The target is an SH3 domain-containing protein from Actinocatenispora. Its site combines strands and loops, with exposed aromatic side chains and several arginines, and the binder is an antibody Fv.

Target sequence: MLDTPSMSAVCGELPRAGETVLIGPSAGPHFAHSYWFRVSAVRPSGESGWVYLDGIDPLTDDSIERSLFVRIEGLVIRR

Starting design: VH: QITLKESGPTLVKPTQTLTLTCTFSGFSLTNSGIEVSWIRQPPGKALEWLASIFGDDDKYYNPSLKSRLTVTKDTSKNQVVLTMTNMDPVDTATYYCARISYTALGYWGQGTLVTVSS VL: DIQMTQSPSSLSTSVGDRVTITCRASQDIYTPLAWYQQKPGKAPKLLIYDASNLQSGVASRFSGSGSGTDFTFTISSLQPEDVATYFCQQSLGDPWTFGQGTKLEIK

Structure prediction before any mutation:
């Protein structure tokens, strides 16, 4: 039996609510910092290969939900 | 300013249950994106991740220890509590609580040494 | 589990020297790799996150690079206060795992 792929995390797949994704340059050129983002919802964007991820931004402590425009092929999902 | 501090017993007998409390300030677990973790370090050895808890109460445990670990939070008290059952002398270590900053553990408590001995 | 293999296990060098420490992951972890400094009796201090990002308040002589399985930590010019143990940690997959550490001394 072949082992699973070299990554323990999933790259290039849509996340689900409750999963944590890596936000940074791979998820879009408009992201300056790399951080873990906890997803509450995934919404279509109307642009092929891109989606909106809703969640609370851990960098601000304000508990305000954000919608992030992200490139699906660049998403790394933490397991 | 973010601070974390571990408290609990420093000496535990084999088979007893260890309960450690992490009291923190400068952030709140009402934010579902905030993650607090427990890590231990046996004397002279590598760090070992034990468990993490998010502000939305989702929990993750080291699979090798999962049957012995419980992590809970009390958001109103700014506390996270780790319980570890059936302690053994090999569990002697410094126990830390820490918080994720960006992608890594950016804020750490000072640690508390727990000795497991008859 | 993702194993982190760190080398060398110890290193003795002179003030002003360039120090290089490597960390290899047993499988592709993309970029979430951190480097920590730990002095005796103290909690670890985060230096580098996500392979190459310098943590706030950390001196610029510290740097990191790499992605996938091979990662490098560098001190461009060793200072006396840099005597410590350094270790890597992956935060991509459960369980998070740490390297065994590199003990750095000044000769």
């Amino acid at each position: 039996m072949l082992d699973t792929p070299s990554m323990s995390a999933v790259c290039g797949e849509l996340p689900r609510a409750g999963e944590t994704v890596l936000i940074g340059p791979s998820a879009g050129p408009h992201f300056a910092h790399s951080y873990w983002f906890r997803v509450s919802a995934v919404r279509p964007s109307g642009e092929s290969g891109w989606v909106y991820l809703d969640g609370i931004d851990p960098l601000t402590d304000d508990s305000i939900e954000r919608s992030l425009f992200v490139r699906i092929e660049g998403l790394v999902i933490r397991r | 300013q973010i601070t974390l501090k571990e408290s609990g017993p420093t000496l535990v007998k084999p088979t007893q249950t260890l309960t450690l409390t992490c009291t923190f300030s400068g952030f709140s677990l009402t934010n579902s994106g905030i993650e607090v973790s427990w890590i231990r370090q046996p004397p002279g050895k590598a760090l070992e991740w034990l468990a993490s808890i998010f502000g939305d109460d989702d929990k993750y445990y080291n699979p090798s220890l999962k049957s012995r670990l419980t992590v809970t939070k009390d958001t109103s008290k700014n506390q996270v509590v780790l319980t570890m059952t059936n302690m053994d002398p090999v569990d002697t270590a410094t126990y830390y609580c820490a918080r994720i900053s960006y992608t890594a553990l950016g804020y750490w408590g000072q640690g508390t040494l727990v000795t497991v001995s008859s | 589990d993702i194993q982190m293999t760190q080398s060398p296990s110890s290193l003795s060098t002179s003030v002003g020297d360039r120090v290089t420490i490597t960390c290899r992951a047993s499988q592709d972890i993309y970029t979430p790799l951190a480097w920590y400094q730990q002095k005796p009796g103290k909690a670890p201090k985060l230096l580098i996150y996500d392979a190459s990002n310098l943590q706030s308040g950390v001196a610029s002589r510290f740097s990191g690079s790499g992605s996938g399985t091979d990662f490098t930590f560098t001190i461009s010019s060793l200072q006396p206060e840099d005597v410590a143990t350094y270790f890597c940690q992956q935060s991509l997959g459960d369980p998070w795992t740490f390297g065994q550490g590199t003990k750095l001394e000044i000769k």

Numbering is sequential along each chain, and binder residues are marked VH or VL. At the start, VH Y102 and T103 lie along target S34, Y35 and W36. VH D56 and D58 form salt bridges with target R38, as VH E35 does with target R78. All structures and outcomes here are computed, and none has been confirmed by experiment.

The first mutant is VH F54D, which replaces a ring resting against target R38. Predicted binding moves sharply downward. The aspartate forms a salt bridge with that arginine, but VH D56 and D58 stop packing against it, and VL D94 loses its backbone hydrogen bond to target R79. With two acids already nearby, nonpolar cover for the arginine is probably worth more than a third charge.

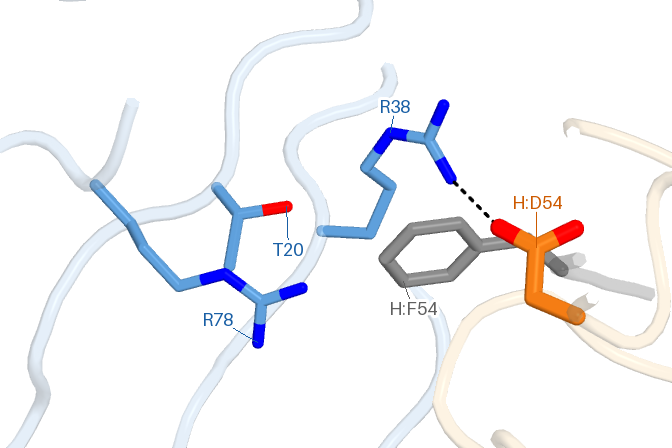
VH F54D beside target T20, R38 and R78, with the old side chain in gray, the new one in orange and target residues in blue. Here and below, any dashes link polar atoms that lie close in one sampled model; some don't hold up in repeat predictions, and the text doesn't count them.

VH Y60E replaces a tyrosine that only grazes target G18 and R38. There is reason to expect stronger binding, and this mutant becomes the best design so far. The glutamate forms a salt bridge with target R78. Elsewhere, VH S32 gains a backbone hydrogen bond to target R38 and VL D50 reaches target L22, while VH D56 loses its packing. The gain could come from the charge, the removal of the ring or these adjustments.

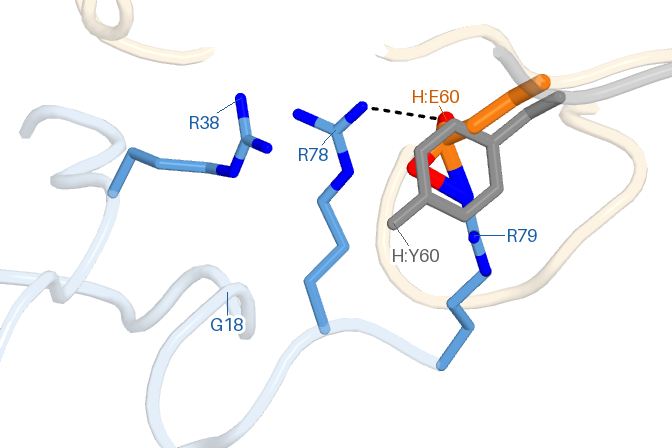
VH Y60E with target G18, R38, R78 and R79.

The next mutant combines VH N31T/E60Y/Y102Q with VL Y30G. Beforehand, VH N31 touches target I56 and S63, VH E60 pairs with target R78, VH Y102 covers target H33, S34, Y35 and L59, and VL Y30 meets target A9, C11 and V76. Modelled binding deteriorates. VH Q102 keeps the backbone bond to target W36 but loses target H33, VL G30 makes almost no contact, and the salt bridge disappears. No single loss can be assigned the blame.

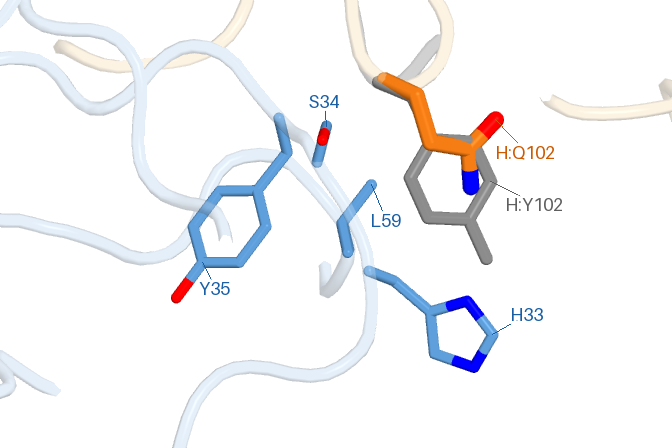
VH Y102Q with target H33, S34, Y35 and L59.

VH E60Q removes the charge from the glutamate paired with target R78. The bottom line is that predicted binding is unaffected. Glutamine hydrogen-bonds to the same arginine, although VL D50 leaves target L22. A negative charge therefore seems unnecessary here, though the best design so far keeps its glutamate.

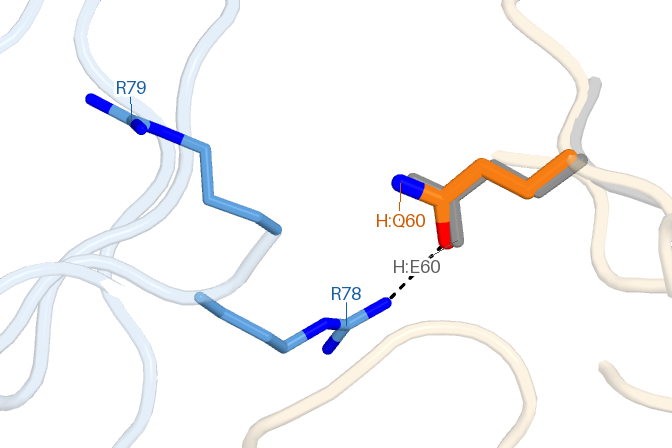
VH E60Q with target R78 and R79.

VH D56E lengthens an acid that forms a salt bridge with target R38. Predicted binding shows no clear movement, and the replacement is not kept. The glutamate finds no stable partner, and the contacts of VH N31 with target I56, VH S32 with target R38 and VH E60 with target R78 also lapse. These interactions appear dispensable, perhaps because other acids serve both arginines.

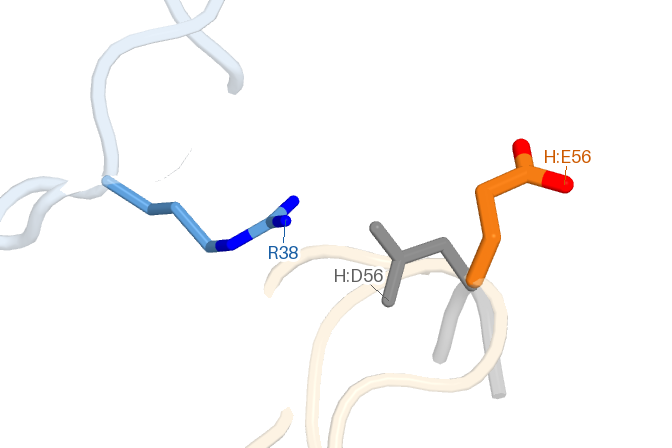
VH D56E with target R38.

VH N31S comes together with VL Y30F/S91T/L92R. VH N31 sits against target I56 and S63, and VL Y30 against target A9, C11 and V76. VL S91 skims target W36 and R78, while VL L92 shares a backbone hydrogen bond with target R79. Binding can be expected to be much weaker. The binder cannot be placed reliably, so there are no new contacts to interpret. An added arginine near target R78 and R79 could be repelled, but that replacement is not tested alone.

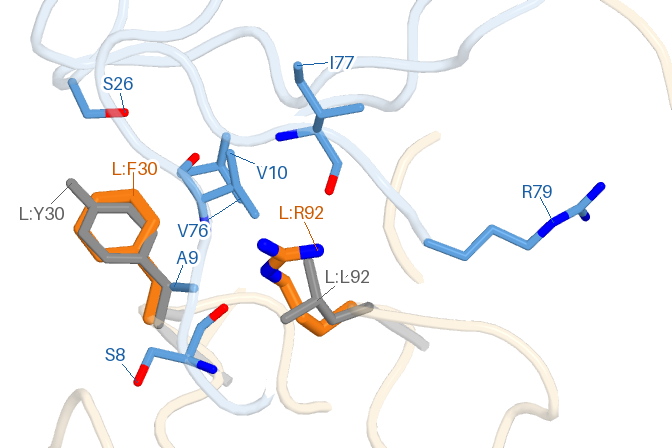
VL Y30F/L92R laid onto the earlier design's pose, with target A9, V10, S26, V76 and R79.

VH E60D shortens the acid that reaches target R78. Computed binding remains comparable, and the glutamate stays. Aspartate hardly contacts the arginine, further evidence that this salt bridge is optional. Since glutamate, glutamine and aspartate perform alike, their advantage may lie in being smaller and more polar than tyrosine.

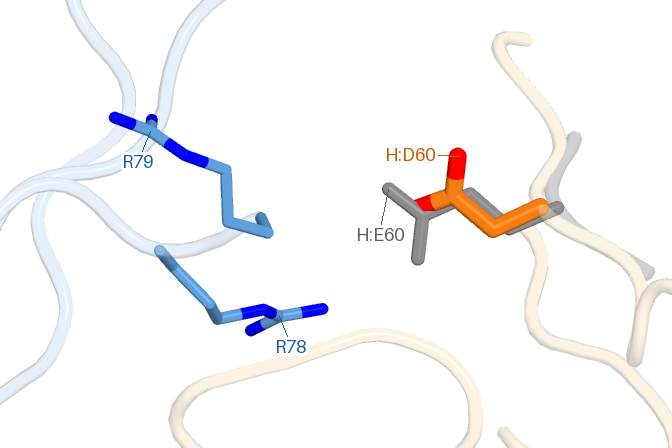
VH E60D with target R78 and R79.

VH T103N changes a threonine that nestles against target S34, Y35 and W36 and makes a backbone hydrogen bond to the tryptophan. The result is far poorer predicted binding. No dependable arrangement of the complex emerges. Threonine's compact, branched shape probably fits this aromatic surface in a way that a longer, more polar amide cannot.

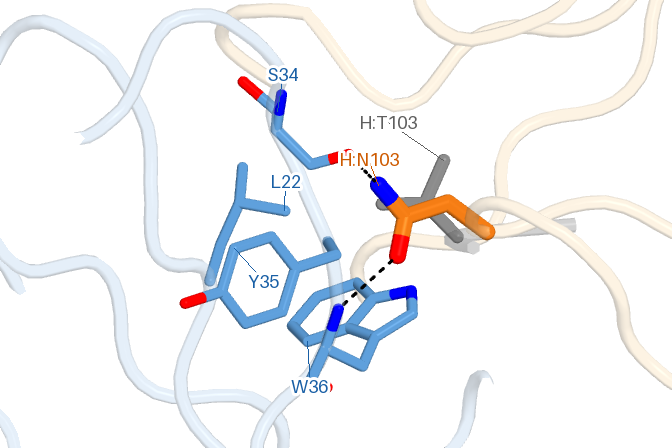
VH T103N with target L22, S34, Y35 and W36.

VL Y30N exchanges the ring lying on target A9, C11 and V76 for a small amide. Predicted binding holds level, and the replacement is not carried forward. Asparagine retains only the contact with target V76, which suggests that tyrosine draws little net benefit from its wider footprint.

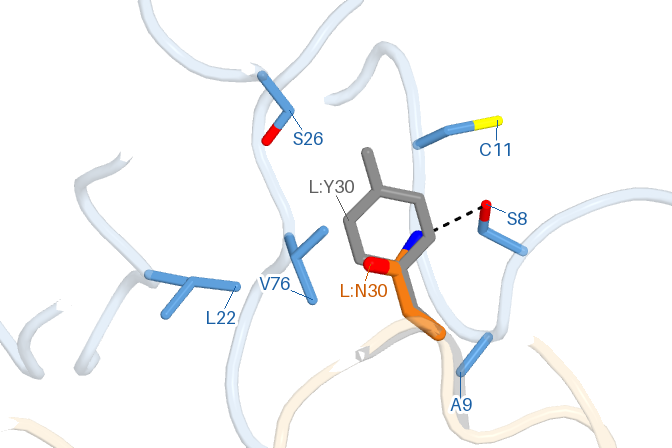
VL Y30N with target A9, C11, L22, S26 and V76.

VH N31T/S32T/G33A/F54W alters the surroundings of target R38, which has a backbone hydrogen bond with VH S32 and packing from VH F54. VH N31 contacts target I56 and S63, and VH G33 brushes target R38, I56 and P58. Binding is expected to be neither stronger nor weaker, so the best design so far stands. VH T31 keeps target I56, VH A33 settles against target I56 and P58, and VH T32 and W54 both lean on target R38. This region seems to accept extra bulk without rewarding it.

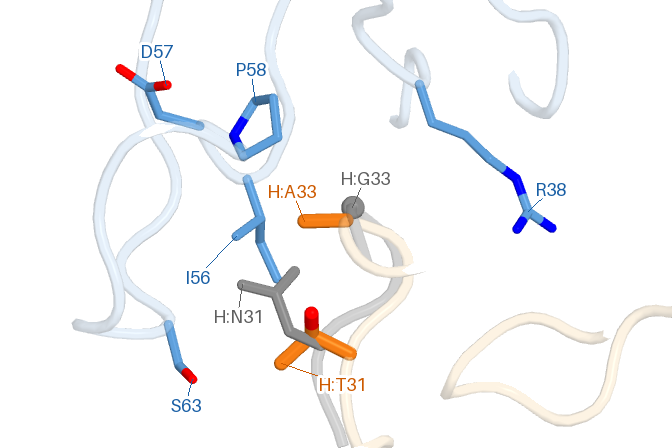
VH N31T/G33A with target R38, I56, D57, P58 and S63.

Another mutant joins VH I34M/D58Q/T103Y to VL Y49N. VH I34 touches target P58, VH D58 pairs with target R38, VH T103 lies along target S34 to W36, and the framework residue VL Y49 meets target S34. Modelled binding deteriorates severely, and the binder's placement becomes uncertain. Crowding at VH 103 is plausible given that position's sensitivity to asparagine, but any of the other replacements may contribute.

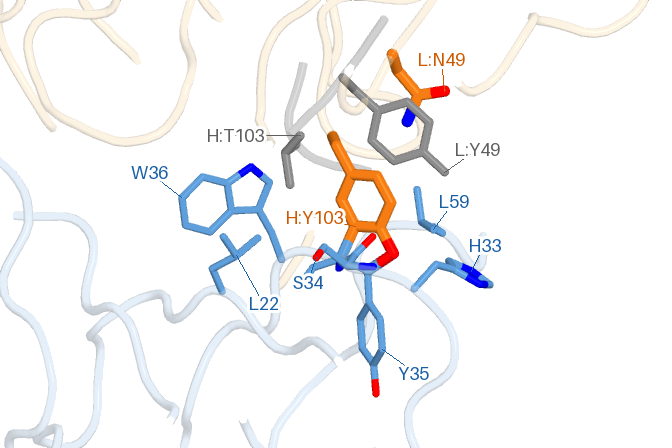
VH T103Y and VL Y49N with target L22, H33, S34, Y35, W36 and L59.

VH F54L/R99Y is paired with VL Y30F/D94N. VH F54 covers target R38, and VH R99 only grazes target P58. VL Y30 contacts target A9, C11 and V76, and VL D94 rests on target R79. The prediction is improved binding, making this the best design so far.

VL F30 now spreads across target P5, V10, C11, L22, S26 and V76, and VH L54 still covers target R38. VH Y99 has no lasting contact, VL N94 scarcely reaches target R79, and VH N31 and S32 let go of target I56 and R38, respectively. A ring without a hydroxyl may settle better into the largely nonpolar patch. Its share of the gain is not isolated, however, and the same replacement appears in the much poorer mutant carrying VL L92R.

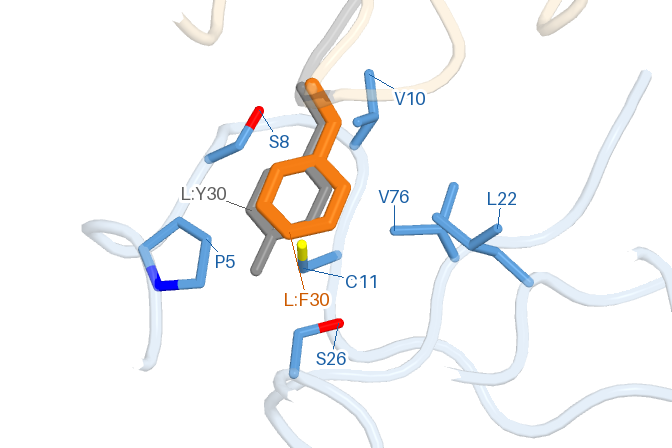
VL Y30F with target P5, V10, C11, L22, S26 and V76.

On this new background, VL F30Y/Y49N/N53T/N94D changes the ring in that patch and three residues with only glancing contacts: VL Y49 near target H33 and S34, VL N53 near target S34, and VL N94 near target R79. Predicted binding falls steeply. VL Y30 misses target P5 and C11, and VL W96 comes off target R78. New contacts from VL D28 to target S8 and VL S91 to target W36 do not compensate. The restored hydroxyl and the loss of the VL Y49 ring are both possible causes.

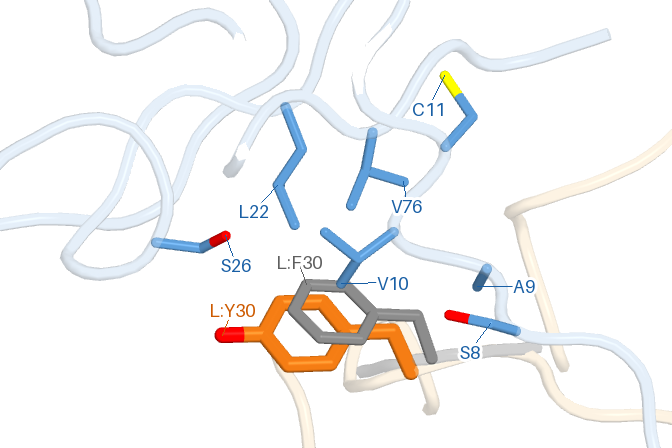
VL F30Y with target V10, C11, L22, S26 and V76.

VL F30G removes the whole side chain that spans target P5, V10, C11, L22, S26 and V76. There is reason to expect far weaker binding. The complex has no trustworthy geometry, but this single replacement shows that the design depends on the phenylalanine. Glycine probably leaves the patch uncovered and may also loosen the loop.

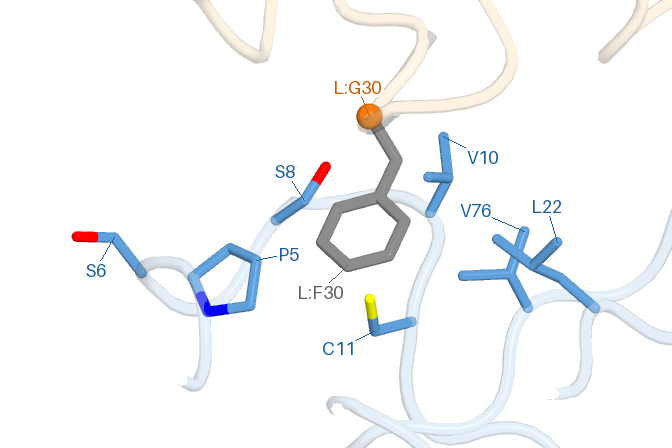
VL F30G laid onto the earlier design's pose, with target P5, V10, C11, L22 and V76.

VL Y49T replaces the framework tyrosine that lightly brushes target H33 and S34. Computed binding deteriorates greatly, leaving no well-defined placement. Such faint contacts do not explain the result. The ring may instead support the neighbouring binding loops, which would also fit the poor predictions for both mutants containing VL Y49N.

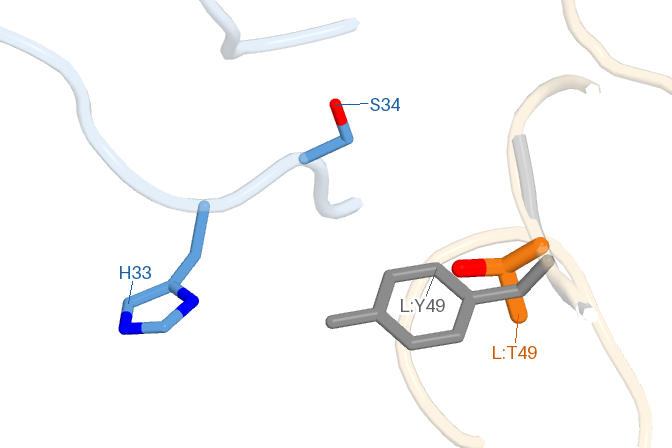
VL Y49T laid onto the earlier design's pose, with target H33 and S34.

The best design overall carries VH F54L/Y60E/R99Y and VL Y30F/D94N. It is predicted to bind far better than the starting design, and its interface is modelled with confidence.

Final design: VH: QITLKESGPTLVKPTQTLTLTCTFSGFSLTNSGIEVSWIRQPPGKALEWLASILGDDDKEYNPSLKSRLTVTKDTSKNQVVLTMTNMDPVDTATYYCAYISYTALGYWGQGTLVTVSS VL: DIQMTQSPSSLSTSVGDRVTITCRASQDIFTPLAWYQQKPGKAPKLLIYDASNLQSGVASRFSGSGSGTDFTFTISSLQPEDVATYFCQQSLGNPWTFGQGTKLEIK

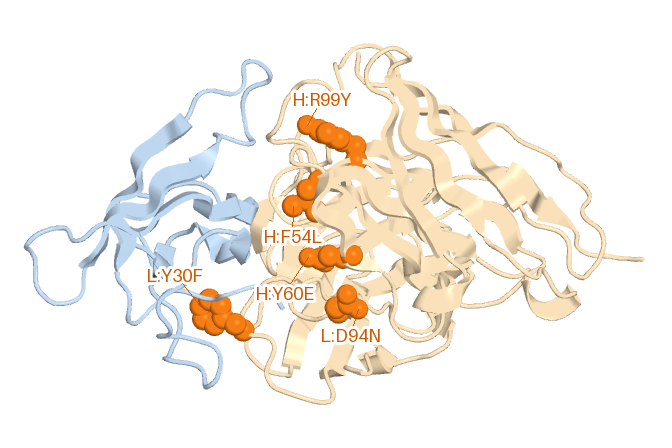
The final complex, with the target in pale blue, the binder in pale orange and side chains that differ from the start as orange spheres.

The predictions favor a binder that fits closely along target H33 to W36, using an aromatic ring at VH Y102, a compact threonine at VH T103 and backbone hydrogen bonds from both. They favor phenylalanine at VL 30 for the nonpolar patch around target V10, C11, L22 and V76. Target R38 is best served by a hydrophobic side chain at VH 54 with acids nearby at VH 56 and 58, though the VH 56 salt bridge appears optional. Target R78 is held by VH E35 and VL W96, and target R79 by the backbone of VL L92, although none of these is tested individually. At VH 60, glutamate, glutamine and aspartate do about equally well.

The clearest things to avoid are aspartate at VH 54, asparagine at VH 103, glycine at VL 30 and loss of the tyrosine at VL 49, however peripheral it looks. A bulky ring at VH 103 and arginine at VL 92 are also suspect, on the weaker evidence of combined replacements.